# A nanobody against an actinomycete glyoxalase family protein

The target is a glyoxalase family protein from Actinomycetes, and the sequence here may be one domain of it.

Target sequence: MSQTFTPYIMFPGNADEVFHYYQAIFGGELQIGHYSDVDTSKFPFDPPAEAVSHAELDGGLIHLAGGDGIAGPGRTLPPLDSDVYSFLIGLDSVPEAEALIAKLTGTGATVSMPFALAPWGDHYGQVTDRFGVMWAIVVPGTR

The site combines a strand surface bearing Y8, M10, S53 and H54, a helical Y35, and a loop containing V38, D39, K42, F43, P44 and F45. The binder is a nanobody with three binding loops, CDR1 to CDR3, numbered sequentially along its chain.

Starting nanobody: DVQLVESGGGLVQPGGSLRLSCAASESITNLNIMAWYRQGPGEQRELVAVIIGIVRTYYADSVKGRFTISRDNAKNMVYLLMSNLRPEDTAVYYCNRDEKAPWGQGTQVTVSS

Folding the sequences together gives this model.
């Protein structure tokens, strides 16, 4: 078995919307399940029926897994956006990167850093999608 | 339906350990949620542990810190590692995806000095 790394996100109730959006943007196959698929009446937590129990998107530009978080009594779920963590996608060509960025900005993303040739020789830019997730996009230089 | 066969039970002294196994007749990769239940003498069947995907686990308070549920989708297996066993853990143990799916025969765990 080869080593793998998969970001695993506990969403604030919108995993279904976010995973379907990412499938449309990044491609791949989406497997997604909900707590309504099984009887949860004896579970030691109380999930909303419509909440995503587990989802996985793979085979396109990203591999991502997760589900909806479940708040304890008197607690709210943390938001999805972060000033600390983001994700980086490496692509083979500038036209590919520009097309991806256009798909994101055309569906509500904001440009955090314009995509351009950077001082270190790569083309690099950052966009924050409509859910608050930042995507860095890089096309490595020939060097 | 997926057939589930439990094994690994036995007689054990208090403080001992056992690992229960649940063999599935077909792929369980698409079964997001798998669980272990138990039924003690004269008691109703209760949920012991649940695993969602392969990483998220939840436990009944009575077993938290002592039991570990896991799964191996490649082998079509679900496991329950039980440690620091107590007489109150004596029961027939069952794996299932929920209470409405067909039950297997279970595996007996007896904790007795």
């Amino acid at each position: 078995m080869s080593q793998t790394f998969t970001p695993y996100i506990m969403f604030p109730g919108n995993a279904d919307e976010v995973f379907h959006y990412y499938q449309a943007i990044f491609g791949g196959e989406l497997q997604i399940g909900h707590y309504s698929d099984v009887d949860t009446s004896k579970f030691p937590f109380d999930p909303p029926a419509e909440a995503v129990s587990h989802a996985e998107l793979d085979g396109g530009l990203i591999h991502l897994a997760g589900g909806d978080g479940i708040a304890g009594p008197g607690r709210t779920l943390p938001p999805l956006d972060s000033d600390v963590y983001s994700f980086l996608i490496g692509l083979d060509s500038v036209p590919e990167a520009e097309a991806l960025i256009a798909k994101l900005t055309g569906t509500g993303a904001t440009v955090s850093m314009p995509f351009a040739l950077a001082p270190w020789g790569d083309h690099y830019g950052q966009v924050t999608d409509r859910f608050g997730v930042m995507w860095a996009i890089v096309v490595p230089g020939t060097r | 339906d997926v057939q589930l066969v439990e094994s690994g039970g036995g007689l054990v002294q208090p403080g001992g350990s056992l690992r229960l196994s649940c063999a599935a007749s077909e792929s369980i990769t698409n079964l997001n949620i798998m669980a272990w239940y138990r039924q003690g003498p004269g008691e109703q069947r209760e949920l012991v542990a649940v695993i969602i995907g392969i990483v998220r686990t939840y436990y009944a308070d009575s077993v938290k810190g002592r039991f570990t549920i896991s799964r191996d989708n490649a082998k079509n297996m679900v496991y329950l590692l039980m440690s620091n066993l107590r007489p109150e853990d004596t029961a027939v143990y069952y794996c299932n995806r929920d209470e409405k799916a067909p039950w297997g025969q279970g595996t007996q765990v007896t904790v007795s000095s």

All structures and binding effects described here are computed, not measured. Each round mutates the best design so far, called the current lead.

## CDR2 and the target's aromatic residues

Round 1 introduces R56K/Y59W/D98E, and the variant ranks far lower than the starting design. Beforehand, binder R56 in CDR2 hydrogen-bonds to target Y8, Y35 and the S53 backbone, and packs against Y8 and M10. Binder D98 bonds to the target's D39 backbone, while Y59 only grazes target P44. The variant has no reliable modelled pose, so the loss cannot be traced to one mutation.

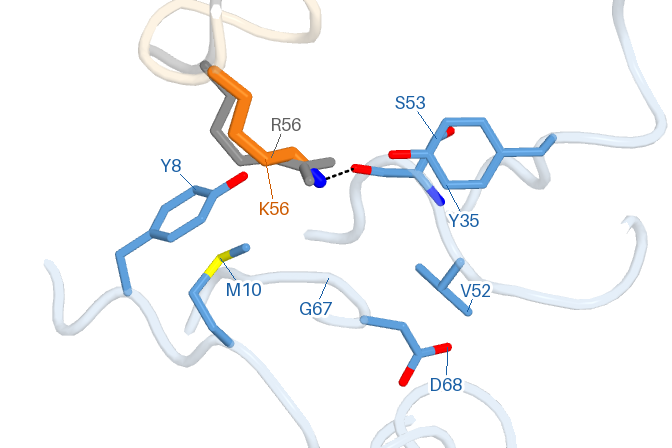
R56K near target Y8, M10, Y35 and S53, with the old side chain gray, the new one orange and target residues blue. Throughout, dashed lines are the polar contacts of just the one model drawn; the discussion ignores those that don't recur across predictions.

In round 2, V50I leaves the ranking about the same. Both valine and isoleucine pack against target F43, so the extra carbon finds no new partner. Binder R45, L47 and E99 lose interactions with target K42, at little apparent cost. Valine stays.

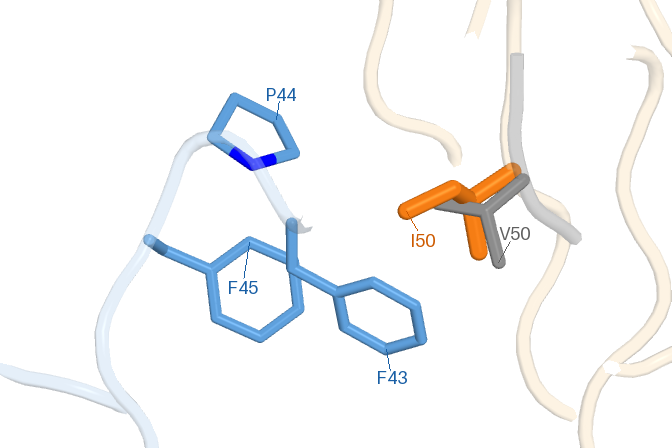
V50I beside target F43, P44 and F45.

Round 3 tests I52V, which is expected to enhance affinity and becomes the current lead. Like isoleucine, valine packs against target Y35 and S53. Binder R56 gains a hydrogen bond to the target's D68 backbone, while D98 stops packing on target D39. The smaller side chain may let CDR2 settle more comfortably.

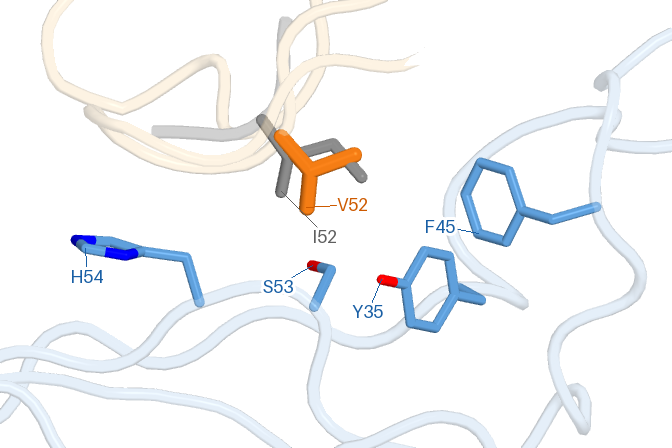
I52V with target Y35, F45, S53 and H54.

## The CDRs around target Y35, F43 and F45

I33K/Y58I/R97Y, in round 4, is strongly disfavored by the calculation. In the current lead, binder I33 of CDR1 nestles among target Y35, V38, F43 and S53, Y58 rests on target F45, and R97 just brushes target V38. No dependable pose emerges. A charge in the largely nonpolar surroundings of I33 is a plausible liability, but the mutations are not separated.

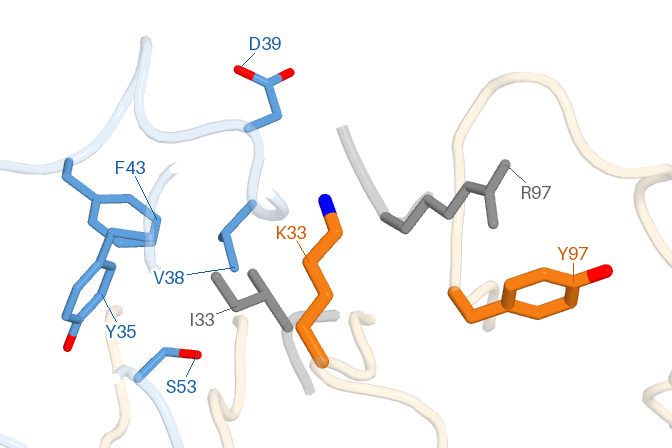
I33K and R97Y near target Y35, V38, D39 and F43.

Round 5 brings T29S/G53A/R56E and ranks much lower, with no trustworthy pose. Binder T29 and G53 have only marginal contact with target Q31 and H54, respectively. Glutamate cannot donate the hydrogen bonds that R56 makes, which may matter, though the other mutations could also contribute.

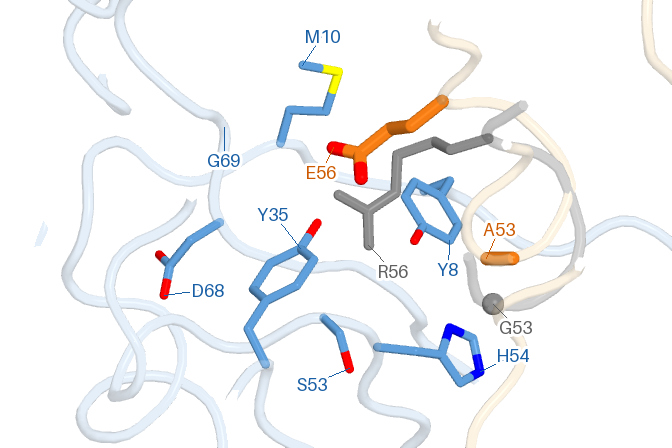
R56E and G53A near target Y8, Y35, S53, H54 and D68.

The calculation is essentially indifferent to Y58F in round 6. Phenylalanine packs against target F45 just as tyrosine does, suggesting that the hydroxyl adds little. The current lead keeps tyrosine.

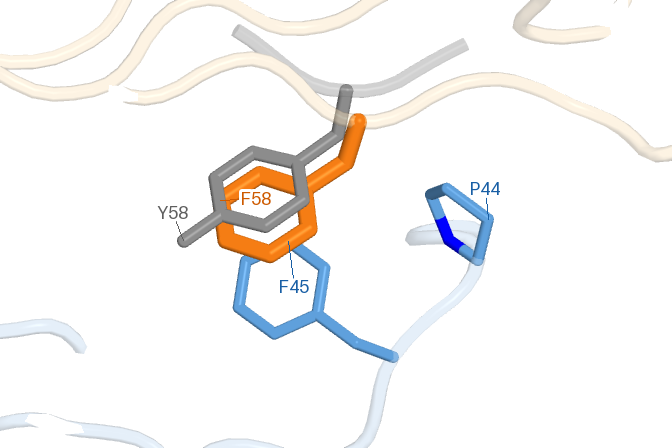
Y58F beside target P44 and F45.

Round 7 combines I33R/Y58W/E99Q and is expected to reduce affinity sharply. It again places a charge at binder position 33, enlarges the ring facing target F45, and removes the charge with which binder E99 forms a salt bridge to target K42. Without a credible pose, their shares of the loss remain unknown.

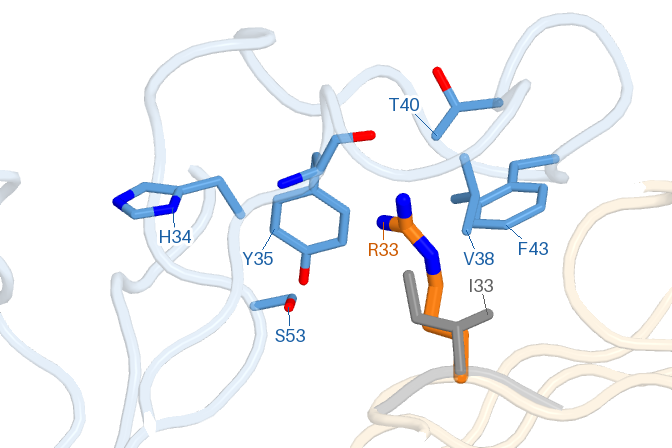
I33R, laid onto the earlier design's pose, near target Y35, V38, F43 and S53.

## Binder positions 56 and 32 along the target's strands

In round 8, R56V alone ranks lower. Valine still packs against target M10 but gives up the hydrogen bonds to target Y8, Y35 and the backbones of S53 and D68. A short, nonpolar side chain seems a poor match for this partly polar region.

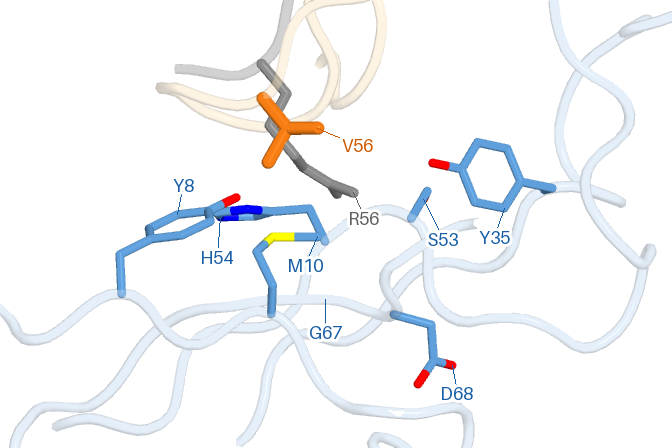
R56V with target Y8, M10, Y35, S53 and D68.

Round 9 makes N32D/Y59E/K100N, which is favored by the calculation, and all three mutations pass into the current lead. Binder N32 packs on target H54, whereas D32 has no stable target contact. Instead, binder N30 now meets H54, and binder L31 packs against target Q31 and I32. Binder positions 59 and 100 remain peripheral, and R56 loses its bond to target D68. The broader CDR1 contact may explain the gain, but no single mutation can be credited.

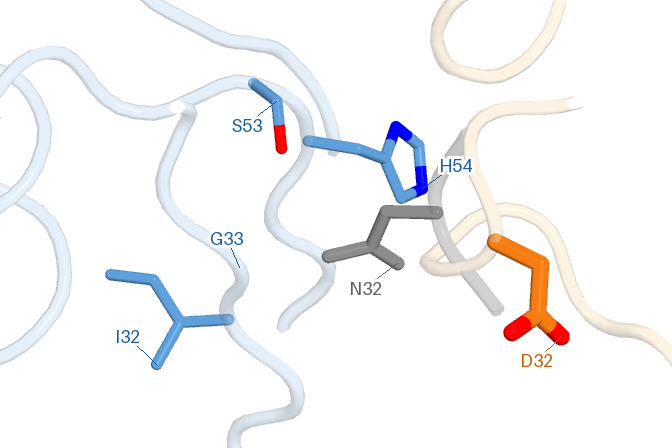
N32D near target I32, G33, S53 and H54.

I33F/R56K/E99R ranks far lower in round 10. Binder F33 keeps the isoleucine's partners and adds target V38. Binder K56 bonds to target Y35 and the S53 and D68 backbones, but not to Y8. Binder R99 replaces the salt bridge to target K42 with a close pairing of positive charges. Binder R45 and L47 also lose K42, and D98 loses its bond to the target's D39 backbone. Repulsion may be dislodging this target loop, although E99R is not tested alone.

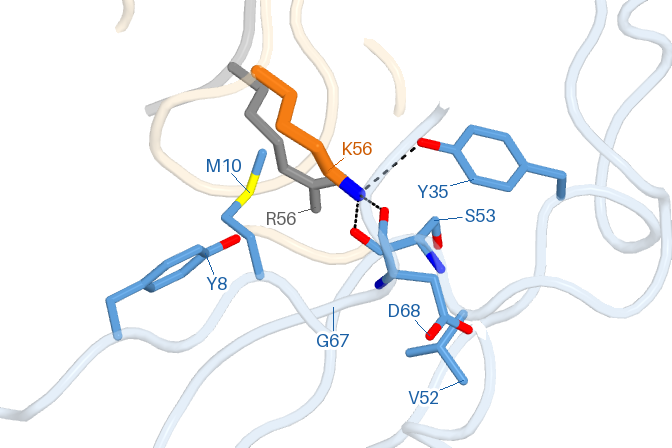
R56K with target Y8, M10, Y35, S53 and D68.

Round 11 repeats R56V on the current lead, where it is again disfavored by the calculation. Only the packing against target M10 survives at this position, and binder R45 loses its backbone hydrogen bond with target K42. The penalty thus holds in both backgrounds.

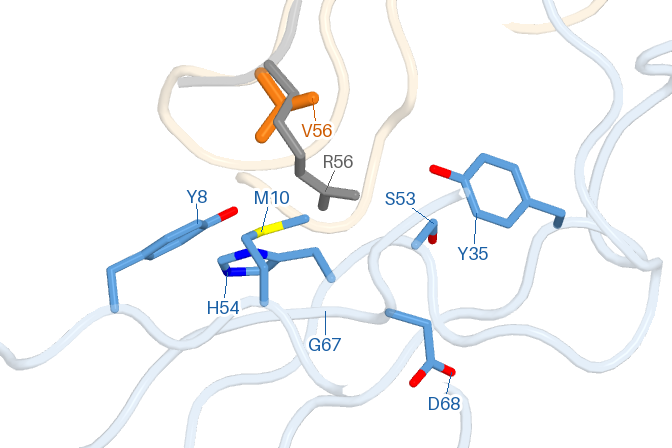
R56V amid target Y8, M10, Y35 and S53.

With R56H in round 12, predicted affinity is about unchanged, and arginine is retained. Histidine, like valine, keeps only the packing on target M10, so lost hydrogen bonds cannot by themselves explain the valine results. A larger, polar side chain may suit this space better, but the contacts do not show why.

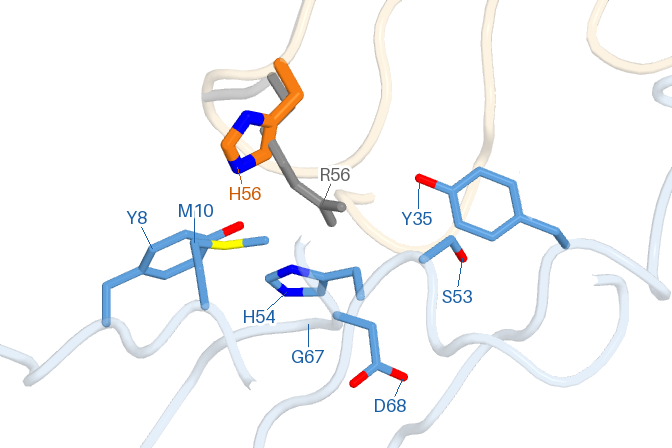
R56H with target Y8, M10, Y35 and S53.

## CDR2 against target Y8, Y35 and H54

Round 13 tries I54V, which ranks about level with the current lead and is not adopted. Binder I54 packs against target Y8 and H54, while the shorter valine reaches only Y8. That H54 contact appears to contribute little.

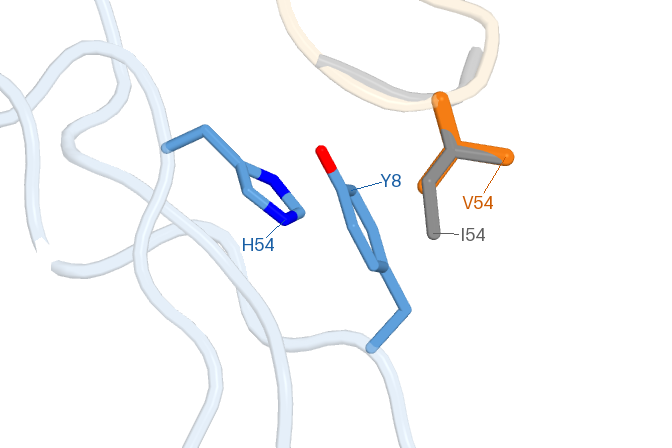
I54V beside target Y8 and H54.

In round 14, I54P ranks higher and becomes the current lead. Proline packs against the same target Y8 and H54, so the contacts do not account for the gain. Its ring restricts the backbone and may hold CDR2 in a shape suited to the site.

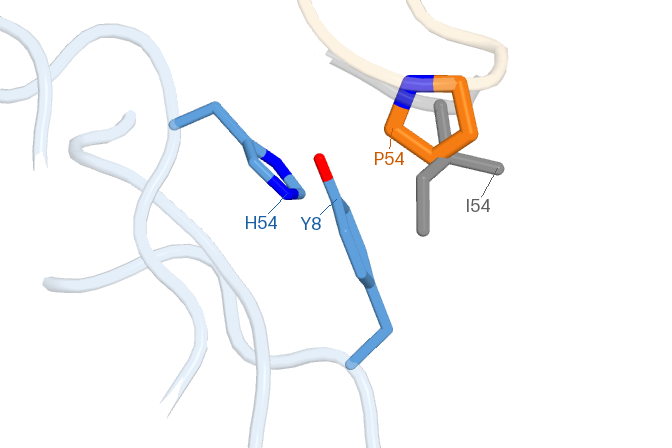
I54P beside target Y8 and H54.

V52D, in round 15, is expected to reduce affinity greatly. Aspartate keeps the packing against target Y35 and S53 and even adds a hydrogen bond to Y35. Binder R56 trades its bond to target Y8 for one to Y35, while binder V50 and D98 lose their packing on target P44 and V38, respectively. Stripping water from a carboxylate probably costs more than the new bond repays, in a spot that accepts isoleucine and valine.

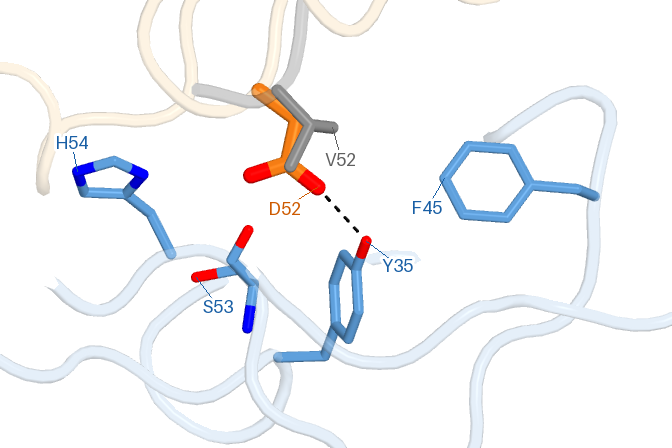
V52D with target Y35, F45, S53 and H54.

Round 16 introduces G53I/P54S/Y58R, and the calculation strongly disfavors it. The mutations add bulk at a binder glycine that skims target Y8 and H54, remove the proline packed against them, and replace the ring on target F45 with a charged side chain. No reliable pose is found, and any of these could be responsible.

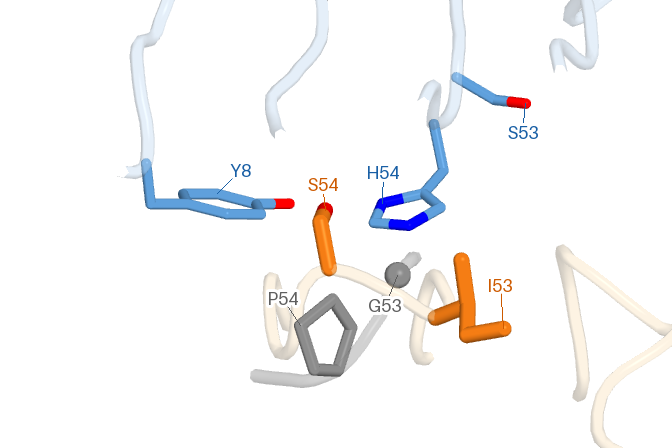
P54S and G53I, laid onto the earlier design's pose, near target Y8, S53 and H54.

## The whole interface

The best design is the one from round 14, carrying N32D/I52V/I54P/Y59E/K100N. It ranks far higher than the starting nanobody, and its interface is predicted with confidence.

Final nanobody: DVQLVESGGGLVQPGGSLRLSCAASESITNLDIMAWYRQGPGEQRELVAVIVGPVRTYEADSVKGRFTISRDNAKNMVYLLMSNLRPEDTAVYYCNRDENAPWGQGTQVTVSS

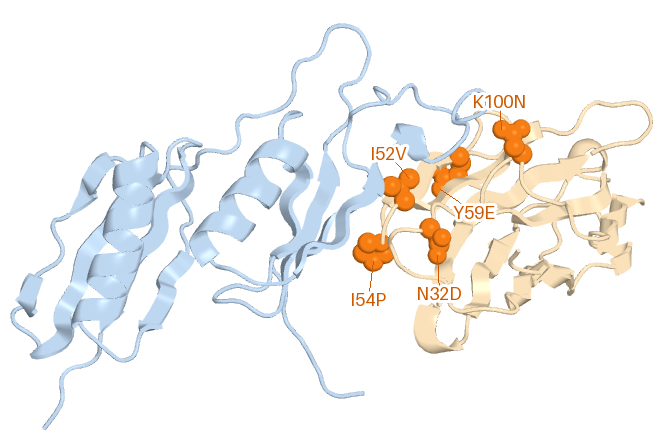
The final complex, with the target pale blue, the binder pale orange and side chains that differ from the start as orange spheres.

The predictions favor a largely nonpolar center. Binder I33 and V52 meet target Y35 and S53, while I33, V50 and framework L47 cover target F43. Valine is preferred to isoleucine at binder position 52, and proline at position 54 against target Y8 and H54. At binder position 58, tyrosine or phenylalanine serves target F45 about equally. Binder N30 and L31 extend the contact to target H54, Q31 and I32.

Around this center, the calculation favors arginine or histidine over valine at binder position 56, beside target M10. The best design also keeps D98 bonded to the target's D39 backbone and E99 paired with target K42.

The clearest things to avoid are aspartate at binder position 52 and valine at 56. Positive charges at 33, 58 or 99 and glutamate at 56 are also suspect, though they appear only in low-ranking combinations.